# Fitting a nanobody to a Peptidase C51 domain

The binder covers a surface built largely from β-strands, where isoleucines and exposed backbone lie among charged side chains, with loops and short helical stretches alongside. This surface belongs to a Peptidase C51 domain-containing protein from Astrithrvirus, and the binder is a nanobody.

Target sequence: MMHDKAAEYIGINAERKRGLMNYYNENCARFVKPSRRYYIKDGDNWCAMFTSVIANMYGLSPDQFPYEVSVGEQVKLARQMGIYTANMELAKPDDLIIFDWQGVNGWPDHVGFIKEIKNGVITTIEGNYKGTVGGRIIAMNSKFINGVIRL

Starting nanobody: EVQLLESGGGLVQPGGSLRLSCAASGRTSSLAFMGWFRQAPGKGREFVATISLDSGSAYYGDSVKGRFTISRDNSKNTAYLQMNSLRAEDTAVYYCAALRRDGGRFNDAEDYNYWGQGTQVTVSS

Here is the predicted structure of the unmutated complex.
């Protein structure tokens, strides 16, 4: 499953992080339409890039996965593809969980993979967690959850 | 309140093995993860391993993958860290820690709620 592949990267160092960025630029960026295409650089936020890299390594096509480097643009694309929902009862392992930590305007700011859902608690695997790959637990009814991208 | 009782540290030669144990007592039903962090002299606490008490899913720091194995026995509220192929770089104080169901980042020491007093592990020829 994609979340298992994502978990292999927990705690990676800067060299391995640059390797993921190079992978994105060589293999994923071309799936983004030319007007939005961006080659990710050191210092950029990279949680959406991480999800795109894992999805590409897993073999998802751009018809199946919203390739992007911006969380907000990734969610916009997922809505256009008909695979976004705010209904957390539909969430499953391997879905993308979307966060809005910053406020109430509805613009999402972070993304990760759902690893598992048990006893009303979601376990995630996330890129760009303190400069590396990490995970968290969060209550399914948390106000910080924007929704999920169903994959 | 939760208390963590650690055991199993010591001195070992490079290539050797040790097994750490951490027994939780008190309000253990509030816990979601148990794991280990380690601290070498002059460094911060490094994530070593953690395990979900609900699912048994295990997660490892990059430096220990393939050498260390975390497990748990929920009937004893105990986690175990089997440390194989030990290296000089593994020398540290190992701290058992527990993360509550309230939430938090399971590979971030700052989010862990309960801590043991630490167990010295020394790998020296």

All structures and binding effects here come from computed models of the complex, not from measurements. Residues are numbered sequentially along each chain, not by an antibody scheme.

At the start, the nanobody's CDR3 pairs its backbone with target Gly135 and Ile137, CDR2 hydrogen-bonds to target Glu116, and framework Asp62 forms a salt bridge with target Arg16. Each mutant is made from the best design so far and compared with it.

## 1. Leu99→Val/Phe106→Asp

Q: What does Leu99→Val/Phe106→Asp do in CDR3?

A: It is predicted to be very harmful. Leu99 normally rests against target Ile137, and Phe106 against target Ile10, Thr123, Gly135 and Arg136. The mutant cannot be placed reliably, so its contacts are unknown. Shortening one hydrophobic side chain and replacing another with a charge plausibly undermines this packing, but the effects cannot be separated.

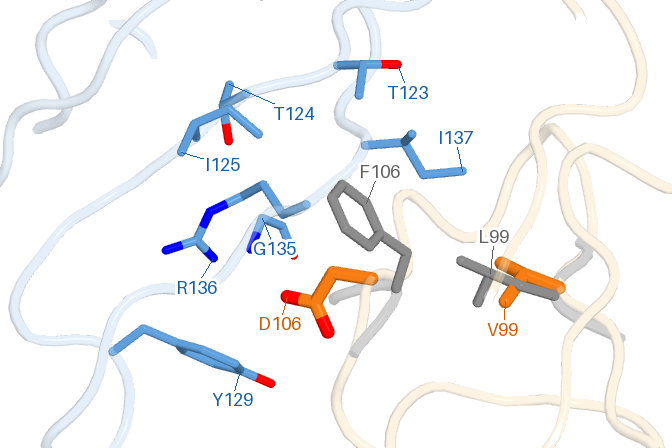
Leu99→Val/Phe106→Asp is overlaid on the earlier pose, with old side chains gray, new ones orange, and target residues including Thr123, Gly135 and Ile137 blue. The close-ups each come from a single predicted structure, whose polar contacts are dashed; only those that persist from model to model count as bonds in the text.

## 2. Ser52→Asn/Asn107→Glu

Q: How does Ser52→Asn/Asn107→Glu, spanning CDR2 and CDR3, fare?

A: This mutant is predicted to bind more weakly. Asn52 hydrogen-bonds to target Glu116, which serine only grazes. Glu107 keeps the contact with target Gly134 and the bond to the Gly135 backbone, but loses packing against Tyr129. That loss may outweigh the new bond, though neither change is tested alone.

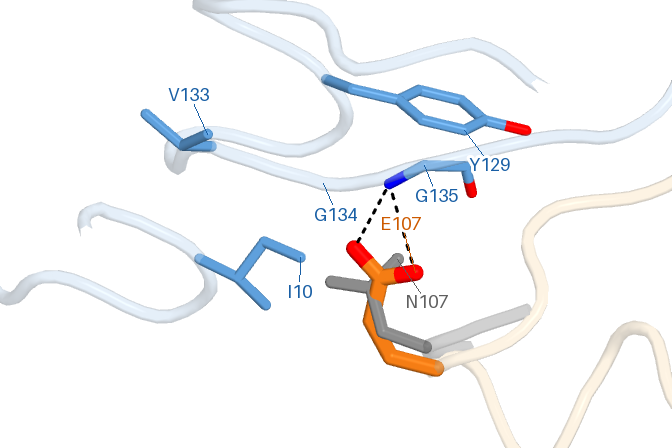
Asn107→Glu is shown with target Tyr129, Gly134 and Gly135.

## 3. Gly104→Tyr

Q: What happens when Gly104→Tyr adds a ring to CDR3?

A: The change is predicted to be harmful. Tyr104 retains the backbone bond to target Ile137 and adds packing and a hydrogen bond with target Arg136. Other contacts appear elsewhere, but binder Leu99 leaves Ile137. The loop may need glycine's flexibility to seat itself well.

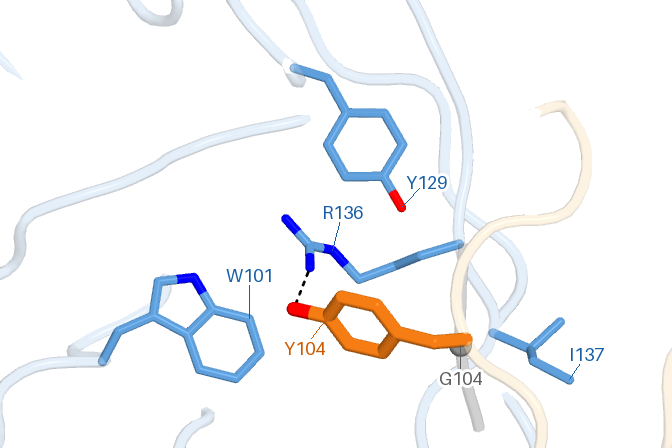
Gly104→Tyr appears beside target Tyr129, Arg136 and Ile137.

## 4. Asp108→Glu

Q: Does lengthening a CDR3 acid with Asp108→Glu matter?

A: It is predicted to be harmless, with no gain, so aspartate stays. Glu108 lies against target Tyr129 and Lys130 but lacks aspartate's salt bridge to Lys130. Meanwhile, binder Arg105 no longer sits close to the similarly charged target Arg136, which may compensate.

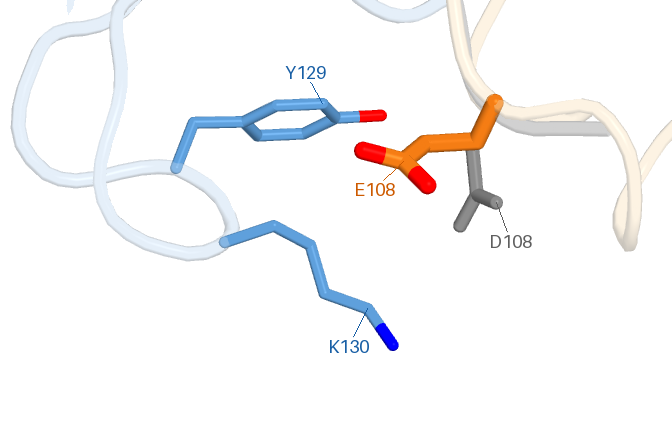
Asp108→Glu is drawn with target Tyr129 and Lys130.

## 5. Leu99→Tyr/Gly104→Lys

Q: What follows from Leu99→Tyr/Gly104→Lys in CDR3?

A: Binding is predicted to be much weaker. Both original residues meet target Ile137, Leu99 through its side chain and Gly104 through its backbone. The mutant yields no dependable binding geometry. Crowding around Ile137 is a possible cause, and either change could be responsible.

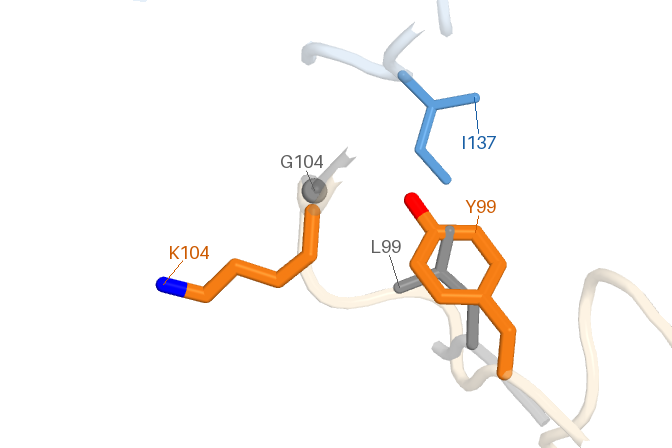
Leu99→Tyr/Gly104→Lys is shown with target Ile137.

## 6. Arg105→Tyr

Q: What is the effect of Arg105→Tyr in CDR3?

A: The mutant is predicted to bind more tightly and becomes the best design so far. Arg105 lies against target Tyr129 but brings its positive charge near target Arg136. Tyr105 keeps the Tyr129 contact, hydrogen-bonds to target Glu126 and Arg136, and spreads over Gly134 and Gly135. Relief of repulsion and a well-fitting ring probably both contribute.

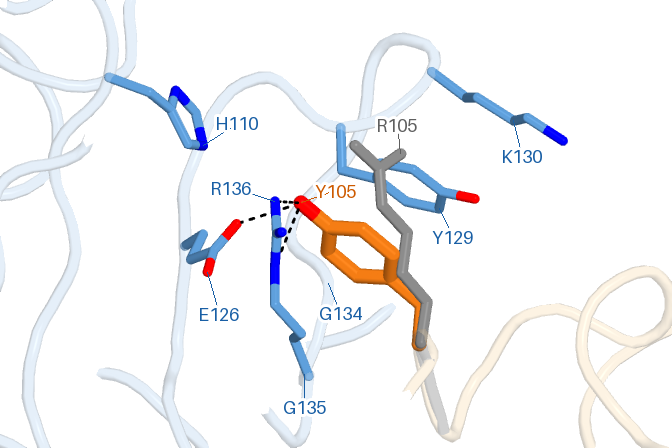
Arg105→Tyr appears among target Glu126, Tyr129, Gly135 and Arg136.

## 7. Asp108→Asn

Q: With Tyr105 in place, what does Asp108→Asn do?

A: It is predicted to be harmful. Asn108 preserves the packing and hydrogen bond with target Tyr129 but gives up the salt bridge to target Lys130. Glutamate also lacks that bridge in the earlier design, without penalty, so a negative charge near Lys130 may matter more than the exact pairing.

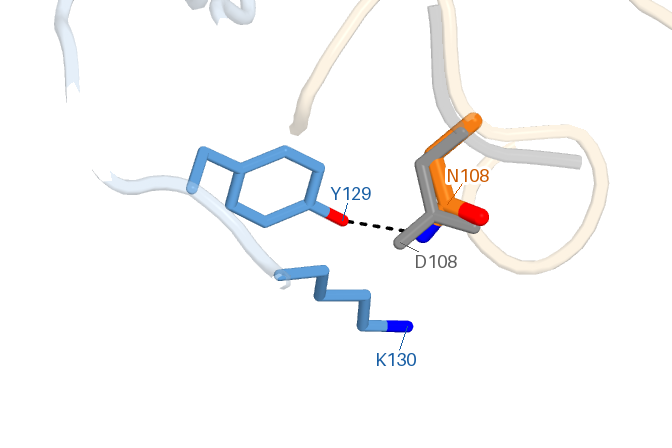
Asp108→Asn is shown beside target Tyr129 and Lys130.

## 8. Leu99→Ser/Gly103→Asn

Q: How does CDR3 respond to Leu99→Ser/Gly103→Asn?

A: The pair is predicted to be very harmful. Beforehand, Leu99 presses on target Ile137 and Gly103 just brushes it; afterwards, no trustworthy complex emerges. A small polar serine could forfeit the hydrophobic contact, while asparagine could alter the loop's shape.

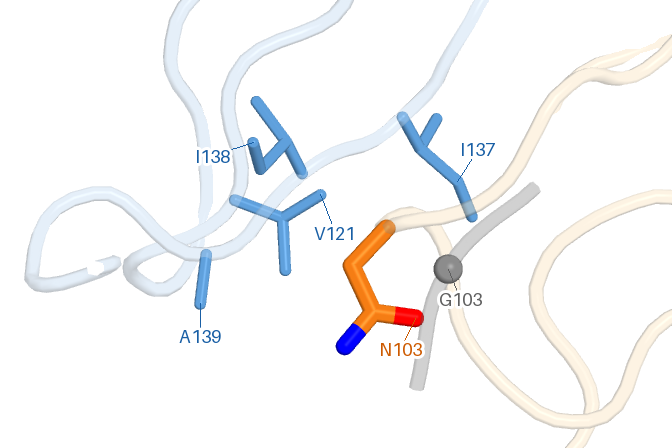
Gly103→Asn is overlaid on the earlier pose near target Val121, Ile137 and Ile138.

## 9. Tyr105→His

Q: What comes of exchanging rings with Tyr105→His?

A: Predicted binding is about the same, and Tyr105 is retained. Histidine loses the contacts with target Glu126 but still lies against Tyr129, Gly135 and Arg136 and hydrogen-bonds to Arg136. This suggests that the Glu126 bond is dispensable.

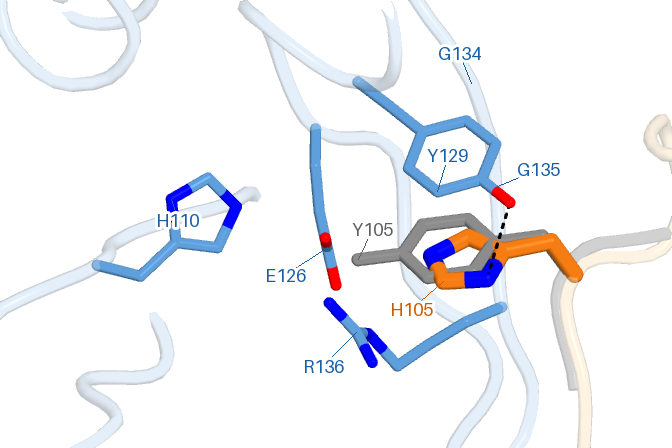
Tyr105→His is drawn with target Glu126, Tyr129 and Arg136.

## 10. Tyr105→Leu

Q: And what of Tyr105→Leu at the same position?

A: This mutant is predicted to bind more weakly. Leucine touches target Tyr129 and Arg136, but its side chain cannot hydrogen-bond. Binder Phe106 also loses its Arg136 contact, and binder Asp108 its bond to Tyr129. Taken with histidine, this suggests a preference for a flat ring that can bond to Arg136.

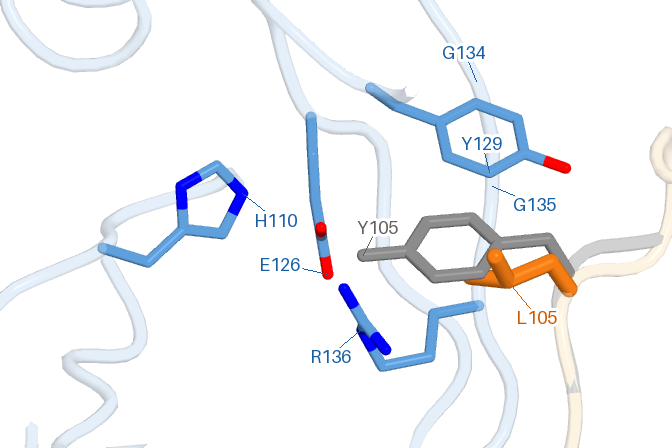
Tyr105→Leu appears with target Glu126, Tyr129 and Arg136.

## 11. Gly103→Ala

Q: Does the methyl group of Gly103→Ala make a difference in CDR3?

A: The change is predicted to be harmless but brings no benefit and is not kept. Glycine skims target Ile137, and alanine only skims Ile137 and Ile138, apparently too lightly to matter.

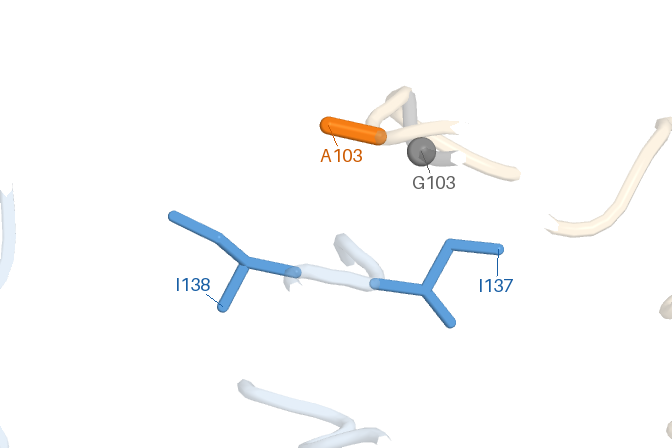
Gly103→Ala is shown next to target Ile137 and Ile138.

## 12. Phe33→Val/Ser55→Asn

Q: What does Phe33→Val/Ser55→Asn do in CDR1 and CDR2?

A: The mutant is predicted to bind far more weakly. Val33 hardly reaches target Ile137, which the phenylalanine ring rests against, and binder Phe106 loses contact with target Arg136. Asn55 hydrogen-bonds to target Glu116 just as serine does. Lost packing is the likelier explanation, although the changes are not tested separately.

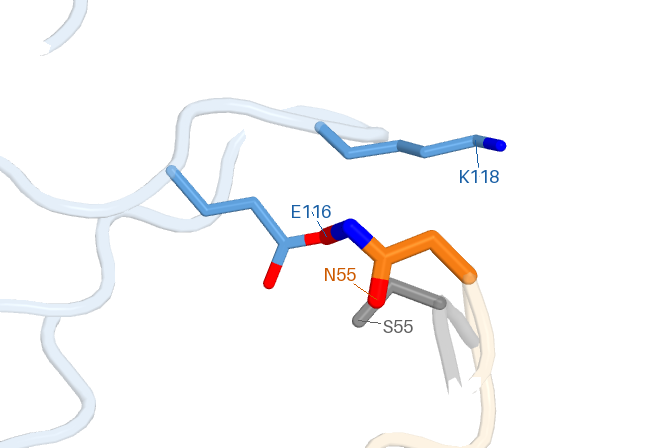
Ser55→Asn is drawn beside target Glu116 and Lys118.

## 13. Ser52→Phe

Q: How does Ser52→Phe in CDR2 turn out?

A: It is predicted to be helpful and joins Tyr105 in the best design so far. Where serine scarcely meets target Glu116, phenylalanine covers Glu116, Lys118, Val121 and Thr123. Binder Phe33 now reaches Thr123, and binder Asp54 and Arg101 hydrogen-bond to target Asn119, though Asp54 loses a backbone bond with Lys118. The ring seems to fill unused space at the interface.

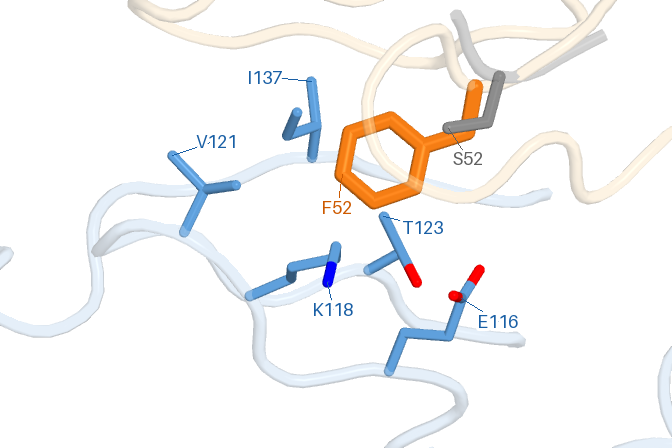
Ser52→Phe appears among target Glu116, Lys118, Val121 and Thr123.

## 14. Tyr105→His/Phe106→Gln

Q: What results from Tyr105→His/Phe106→Gln in CDR3?

A: The combination is predicted to be very harmful. Tyr105 normally bonds to target Glu126 and Arg136, while Phe106 lies against target Ile10, Gly135 and Arg136. The mutant has no reliable placement. Since histidine alone is tolerated in an earlier design, suspicion falls on losing the ring at 106.

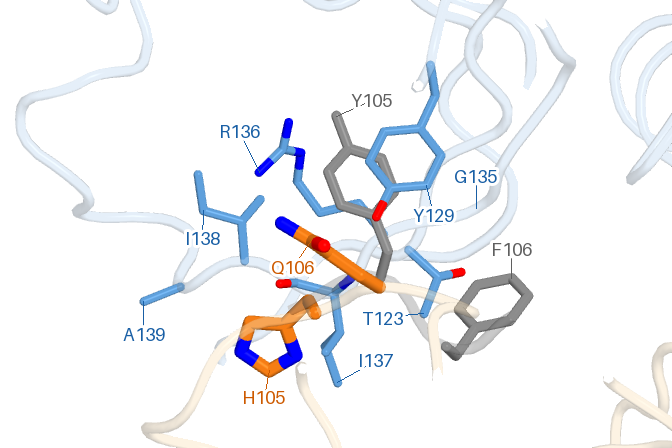
Tyr105→His/Phe106→Gln is overlaid on the earlier pose near target Tyr129, Gly135 and Arg136.

## 15. Tyr105→His/Phe106→Tyr

Q: What results from Tyr105→His/Phe106→Tyr?

A: This mutant is predicted to bind more tightly, and both changes are kept. His105 gives up target Glu126 but holds Tyr129 and Arg136. Tyr106 loses target Ile10, keeps the Gly135 and Arg136 contacts, and adds a hydrogen bond to the target's Thr124 backbone. Elsewhere, binder Phe52 reaches target Ile137 and binder Tyr59 bonds to target Thr123. Histidine's earlier neutrality points to the new hydroxyl at 106, though Tyr106 is never tested alone.

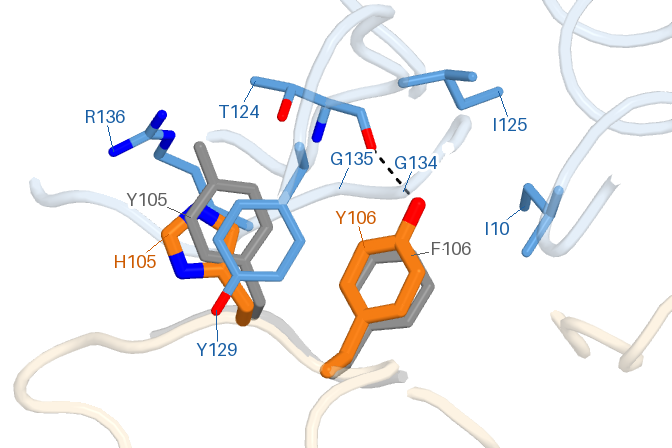
Tyr105→His/Phe106→Tyr is shown with target Thr124, Tyr129, Gly135 and Arg136.

## What this target wants

The best design overall carries Ser52→Phe/Arg105→His/Phe106→Tyr. Its complex is modelled with confidence, and it is predicted to bind far more tightly than the starting nanobody.

Final sequence: EVQLLESGGGLVQPGGSLRLSCAASGRTSSLAFMGWFRQAPGKGREFVATIFLDSGSAYYGDSVKGRFTISRDNSKNTAYLQMNSLRAEDTAVYYCAALRRDGGHYNDAEDYNYWGQGTQVTVSS

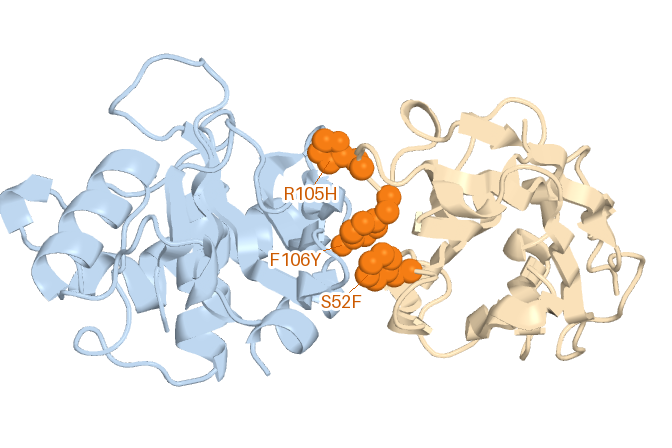
The final complex shows the target in pale blue and the binder in pale orange, with side chains that differ from the start as orange spheres.

The predictions favor aromatic rings against the target's strands. Binder Phe33 and Phe52 cover the patch around target Thr123 and Ile137. Position 105 suits tyrosine or histidine, which bond to target Arg136, and position 106 suits a ring, apparently best with a hydroxyl that reaches the Thr124 backbone.

Around these, the favored design keeps the backbone bonds from binder Gly104 and Tyr106 to target Ile137 and Gly135. It also retains the acidic Asp108 and Glu110 near target Lys130, and Ser55 and Ser57 bonded to target Glu116.

The predictions disfavor arginine or leucine at binder position 105, tyrosine at 104 and neutral asparagine at 108. Every mutant that replaces Phe33 or Leu99, or removes the ring at 106, is predicted to bind much more weakly, although each of those carries a second change.